# Mutating a nanobody against an archaeal Mrr domain protein

The target is an archaeal protein containing a type IV restriction endonuclease Mrr domain, and the sequence may be just one domain of it.

Target: MSRGSLIELASKYFRQNGYTIEKDAVLEGISGLPRKFDMVIRKGKEQHSVWIKDWKRTVGVNIVINMDKASEDVGFPKPVMISDKFSGHAKAYANRRGITLLSKRQILRMLG

Starting nanobody: EVQLVESGGGLVQAGGSLRLSCVASGIDISNDYLAWYRQPPGNERDWVATIVGSKLFYADSVKGRFTVSRDNAKNTLYLQMNSLEPEDTATYYCWDNDYDIWGQGTLVTVSS

Residues are numbered sequentially along each chain, without an antibody numbering scheme. Every structure and outcome here is computed, and none is measured.

The site spans the target's strand residues V26, G32, L33, P34, K36, D38, W51 and K53, loop residues W55 and R57, and helical residues I63 and N66. The nanobody meets the area around P34 with Y33 in CDR1, W47 in the framework, and T50, V52 and F57 in CDR2. Its CDR3 residues D98, Y99 and D100 reach the target's K53, W55, R57 and N66.

Each round mutates the template, the best design so far, and is compared with it. All mutations are in the nanobody.

## Round 1: F57→L, Y99→D, D100→F

With F57→L, Y99→D and D100→F together, predicted affinity is much lower. In the template, F57 rests on the target's V26 and P34, Y99 lies against its W55 and R57, and D100 hydrogen-bonds to its N66. Two aromatic rings and a polar group go at once, and the variant has no reliable pose, so no single mutation can be blamed.

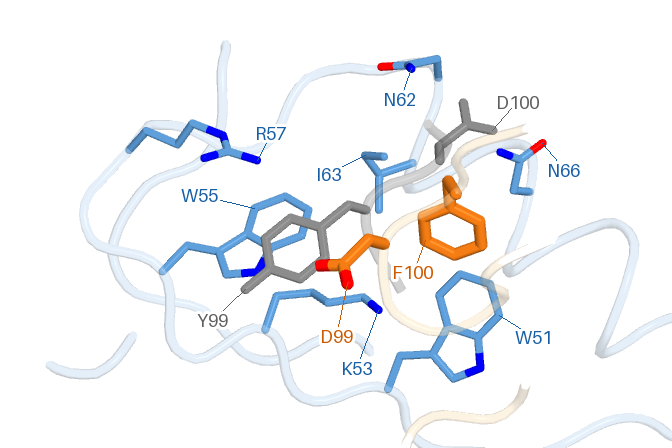
D100→F and Y99→D near the target's W51, W55, R57 and N66, with old side chains in gray, new ones in orange and target residues in blue. These views use one predicted model apiece and draw its polar contacts as dashes; the text goes by what most predictions agree on, which may be fewer bonds.

## Round 2: F57→M

F57→M alone sharply lowers predicted affinity. Methionine is hydrophobic but flexible, and the model cannot place this variant with confidence. The flat, rigid phenylalanine ring probably suits the target's V26 and P34 in a way that greasiness alone cannot match.

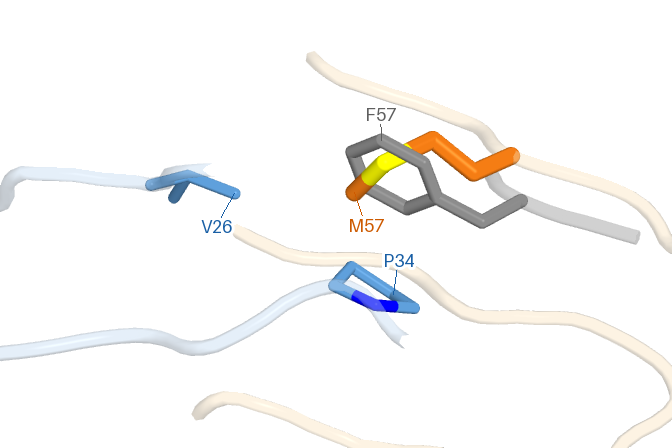
F57→M beside the target's V26 and P34.

## Round 3: V52→Y

Predicted affinity falls steeply with V52→Y. This CDR2 valine sits against the target's V26 and K36, whose long hydrocarbon stem offers a nonpolar surface. No dependable complex emerges with tyrosine, which may be too bulky for the space.

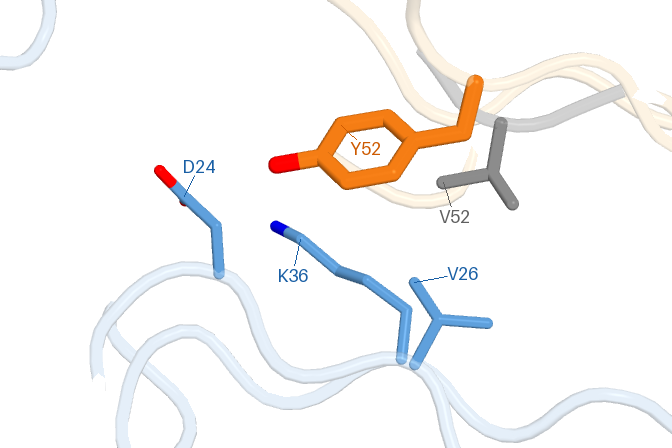
V52→Y with the target's D24, V26 and K36.

## Round 4: Y33→G

Y33→G gives a far lower predicted affinity. The CDR1 tyrosine leans on the target's P34 and K36 and hydrogen-bonds to the P34 backbone. Glycine has no side chain for either job and also loosens the chain, which could explain why the pose becomes uncertain.

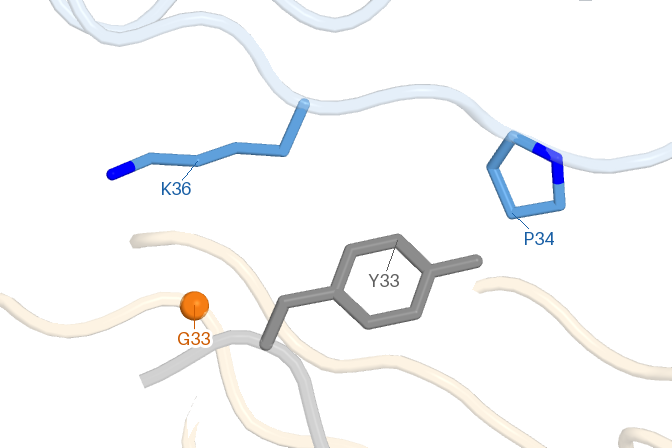
Y33→G next to the target's P34 and K36.

## Round 5: Y33→T, F57→L, N97→H

Combining Y33→T, F57→L and N97→H leaves predicted affinity well below the template's. Both rings that lie on the target's P34 are removed, while N97 in CDR3 only grazes its W51 and K53. Losing the rings is a plausible cause, but with no trustworthy pose, histidine's part is unknown.

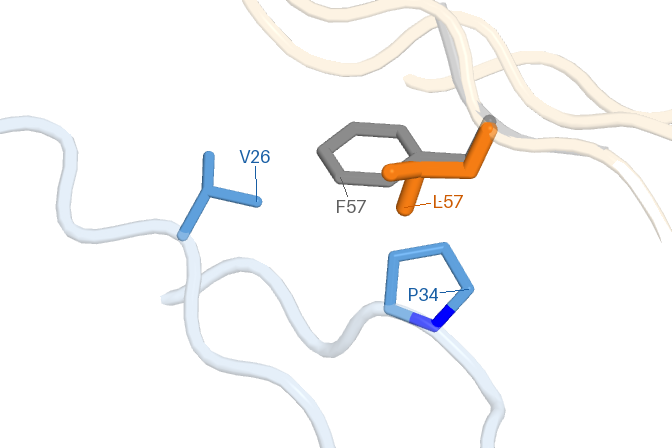
F57→L by the target's V26 and P34, with the variant laid onto the earlier design's pose.

## Round 6: V52→A, N97→D, Y99→H

For V52→A, N97→D and Y99→H, predicted affinity is much lower. Alanine offers less surface to the target's V26 and K36, histidine offers a smaller ring to its W55 and R57, and aspartate brings a charge near its W51. The placement is unreliable, and the effects cannot be separated.

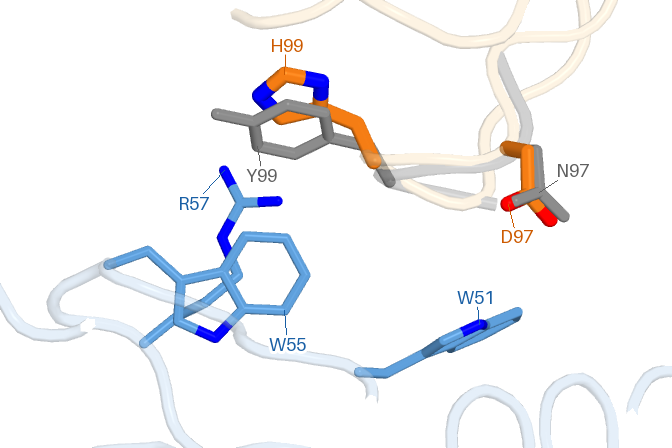
Y99→H and N97→D near the target's W51, W55 and R57, with the variant laid onto the earlier design's pose.

## Round 7: Y99→L

Y99→L causes a large drop in predicted affinity. A tyrosine ring can pair with tryptophan and arginine through aromatic and cation–π interactions, which leucine cannot make. That may be why the model finds no convincing pose once the ring against the target's W55 and R57 is gone.

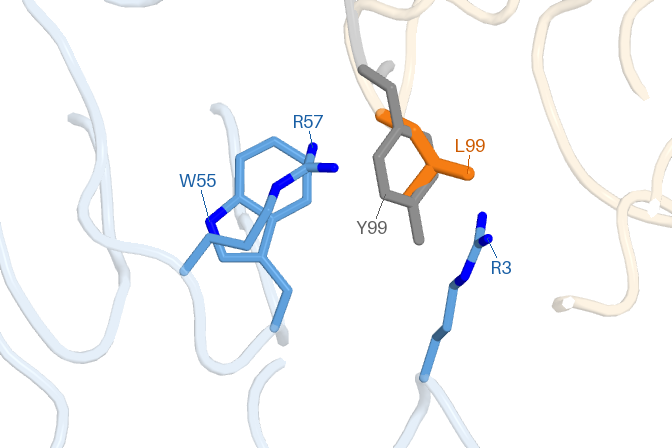
Y99→L with the target's R3, W55 and R57.

## Round 8: V52→T

V52→T leaves predicted affinity essentially unchanged. Threonine has valine's branched shape, with a hydroxyl replacing one methyl. It only brushes the target's V26 and K36, so shape may matter here more than close nonpolar contact. The template keeps valine.

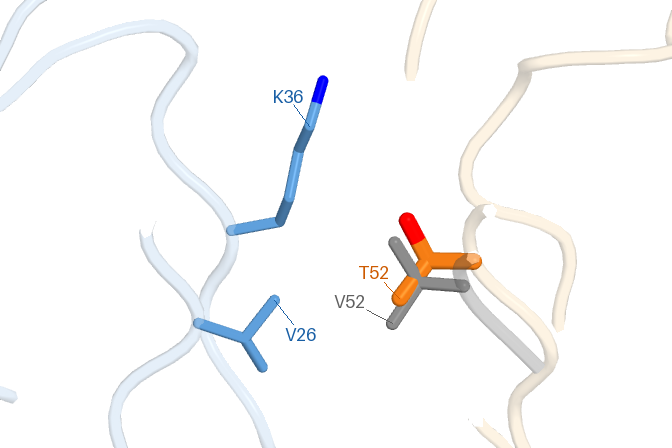
V52→T beside the target's V26 and K36.

## Round 9: Y33→F

Under Y33→F, predicted affinity is far lower. The ring remains and only its hydroxyl goes, yet the model no longer settles on a pose. This suggests that tyrosine's hydrogen bond to the target's P34 backbone helps anchor the nanobody.

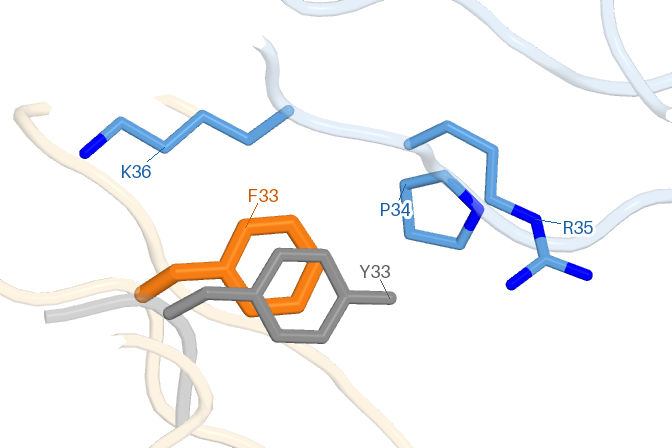
Y33→F by the target's P34, R35 and K36.

## Round 10: Y99→K

Y99→K lowers predicted affinity. Lysine still lies against the target's W55 but loses the contact with its R57, a fellow positive charge. The cost is smaller than with leucine, perhaps because a long cationic side chain can still pair well with a tryptophan ring.

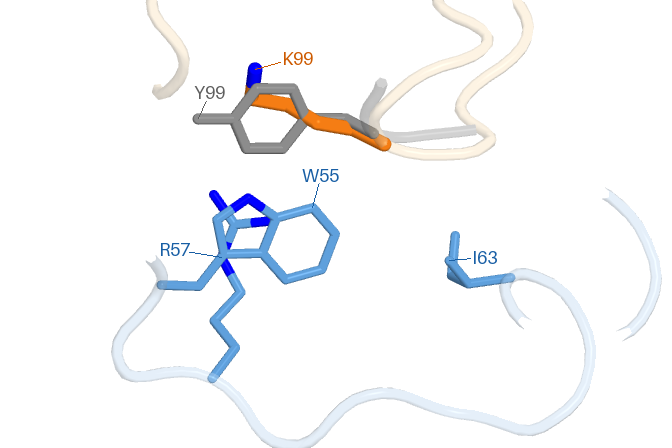
Y99→K near the target's W55, R57 and I63.

## Round 11: Y33→F, W95→Y, Y99→F

The aromatic swaps Y33→F, W95→Y and Y99→F reduce predicted affinity greatly. W95, in CDR3, has only a glancing contact with the target's N66 in the template, and the variant has no credible pose. Y33→F alone is similarly costly, so this round says little about the other two mutations.

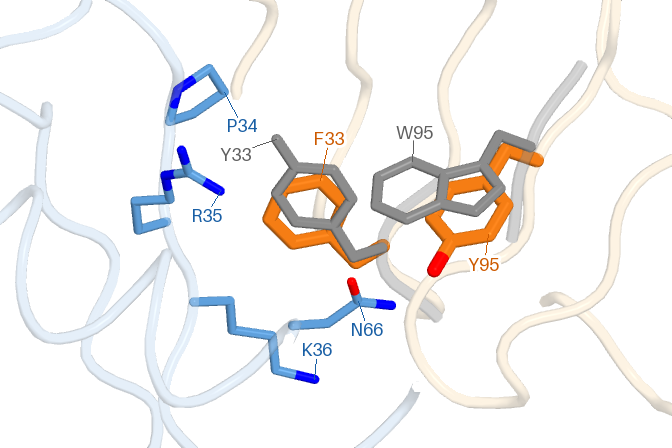
Y33→F and W95→Y with the target's P34, R35, K36 and N66.

## Round 12: N97→S, D98→T, D100→K

Predicted affinity is much lower with N97→S, D98→T and D100→K. In the template, D98 makes a backbone hydrogen bond with the target's K53, and D100 bonds to its N66. The mutations strip two negative charges from CDR3 and add a positive one, facing a site rich in lysine and arginine. Repulsion is possible, though the pose is too uncertain to tell.

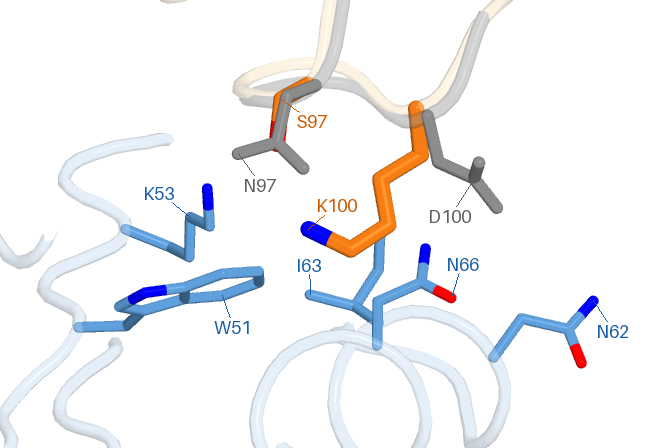
D100→K and N97→S near the target's W51, K53 and N66, with the variant laid onto the earlier design's pose.

## Round 13: N31→D, V52→I, N97→Q

N31→D, V52→I and N97→Q together make predicted affinity much higher. In CDR1, N31 has no consistent contact, whereas D31 lightly touches the target's K36, an opposite charge. I52 keeps valine's branching and its contacts with the target's V26 and K36. The longer Q97 rests on the target's W51, which asparagine only skims. Any of these could contribute, and all three enter the new template.

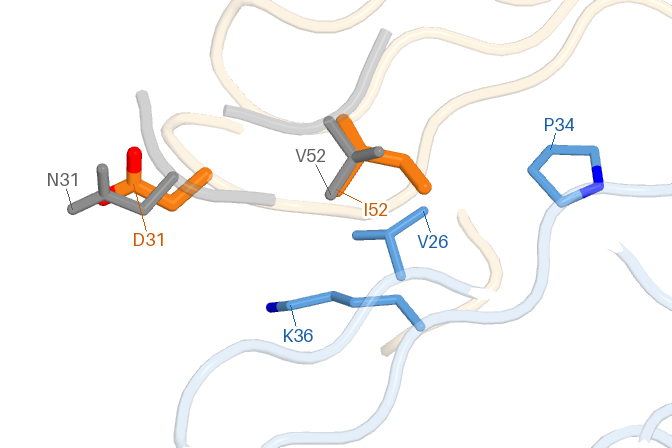
V52→I and N31→D with the target's V26, P34 and K36.

## Round 14: D100→Q

D100→Q raises predicted affinity. Glutamine preserves the hydrogen bond to the target's N66 and also nestles against its W51, W55 and I63. A longer, uncharged side chain probably suits this nonpolar patch better than aspartate. Elsewhere, the nanobody's Y33 regains its packing on the target's K36, and Q97 gains hydrogen bonds involving backbone atoms with K36 and K53. Q100 joins the template.

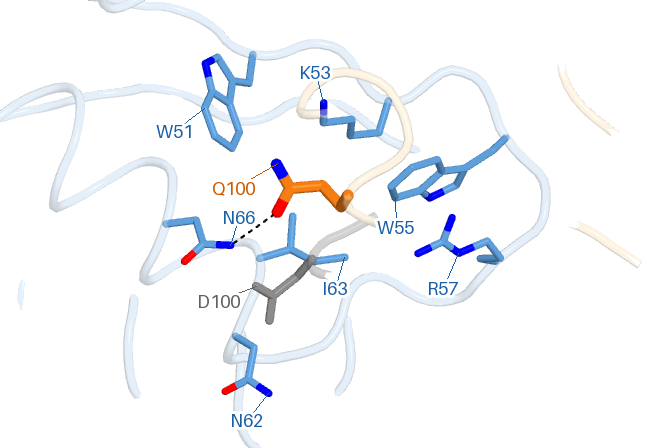
D100→Q among the target's W51, W55, I63 and N66.

## Round 15: I52→L

With I52→L, predicted affinity is lower. Leucine contacts the same target residues, V26 and K36, so the local contacts do not explain the drop. Farther off, Q100 loses its contact with the target's W55, although D98 also escapes an unfavorable approach to the target's D38. Leucine branches farther from the backbone than valine, threonine or isoleucine, and may seat the nanobody differently.

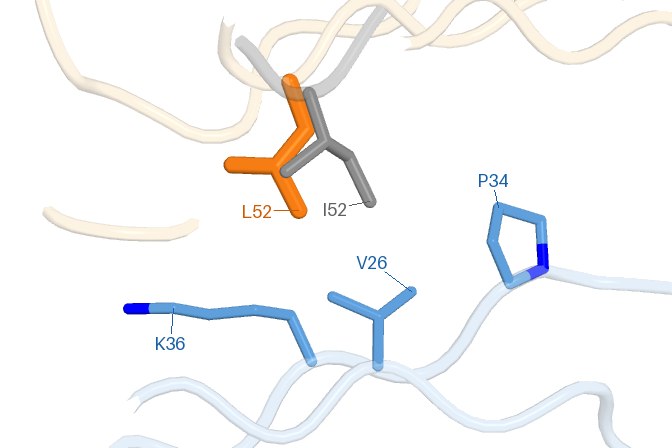
I52→L beside the target's V26, P34 and K36.

## Round 16: Q97→E

Predicted affinity is higher after Q97→E. Glutamate keeps the packing on the target's W51 and the backbone hydrogen bond with its K53. The bond to the target's K36 backbone disappears, while D31 gains a backbone hydrogen bond with that lysine. A negative charge may suit these positive surroundings, although E97 shows no salt bridge. The mutation is carried forward.

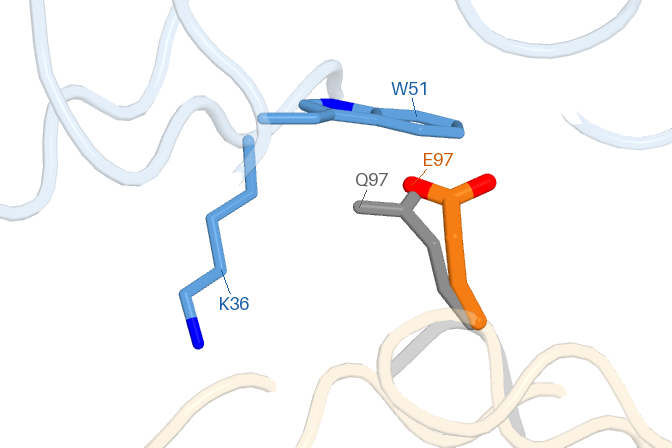
Q97→E with the target's K36 and W51.

## Round 17: T50→D

T50→D brings predicted affinity down sharply. This CDR2 threonine sits against the target's P34, and the variant cannot be placed reliably. Pressing a carboxylate against a nonpolar proline ring probably costs it water without providing a charged partner.

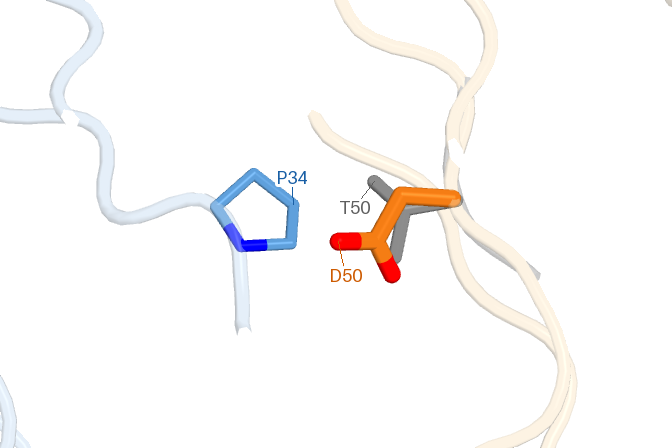
T50→D by the target's P34, with the variant laid onto the earlier design's pose.

## The resulting design

The best design is the template from round 16, carrying N31→D, V52→I, N97→E and D100→Q. Its interface is modelled with confidence, and its predicted affinity is much higher than the starting nanobody's.

Final nanobody: EVQLVESGGGLVQAGGSLRLSCVASGIDISDDYLAWYRQPPGNERDWVATIIGSKLFYADSVKGRFTVSRDNAKNTLYLQMNSLEPEDTATYYCWDEDYQIWGQGTLVTVSS

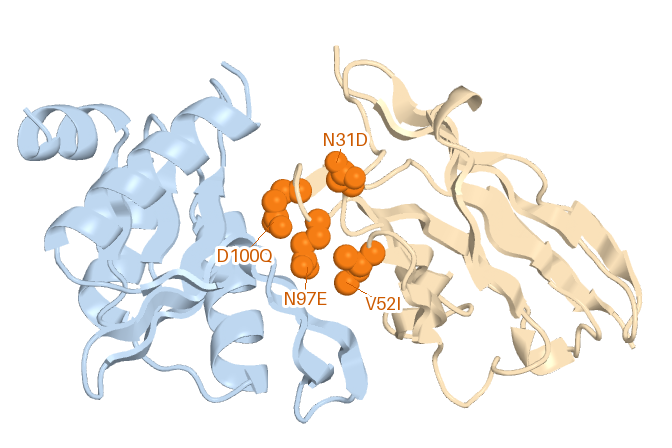
The whole final complex, with the target in pale blue, the nanobody in pale orange and side chains that differ from the start as orange spheres.

## What this target wants from a binder

Around the target's P34, the predictions favor close packing by the nanobody's Y33, W47, T50 and F57, although W47 is never varied. Position 33 appears to need both tyrosine's ring and its hydroxyl, position 57 an aromatic ring, and position 50 a small, uncharged side chain. Against the target's V26 and K36, position 52 does best with a β-branched residue such as isoleucine.

In CDR3, the predictions favor tyrosine at 99, against the target's W55, and longer polar side chains on either side: glutamate at 97 on the target's W51, and glutamine at 100, which covers the nonpolar patch while bonding to N66. Acidic residues appear to suit the area around the target's K36. D98 forms a salt bridge with it in the final model, despite lying near the target's D38, and D31 contacts it too, though neither is tested alone.

The predictions argue against removing the rings at 33, 57 or 99, dropping the Y33 hydroxyl, placing tyrosine or leucine at 52, and putting aspartate at 50.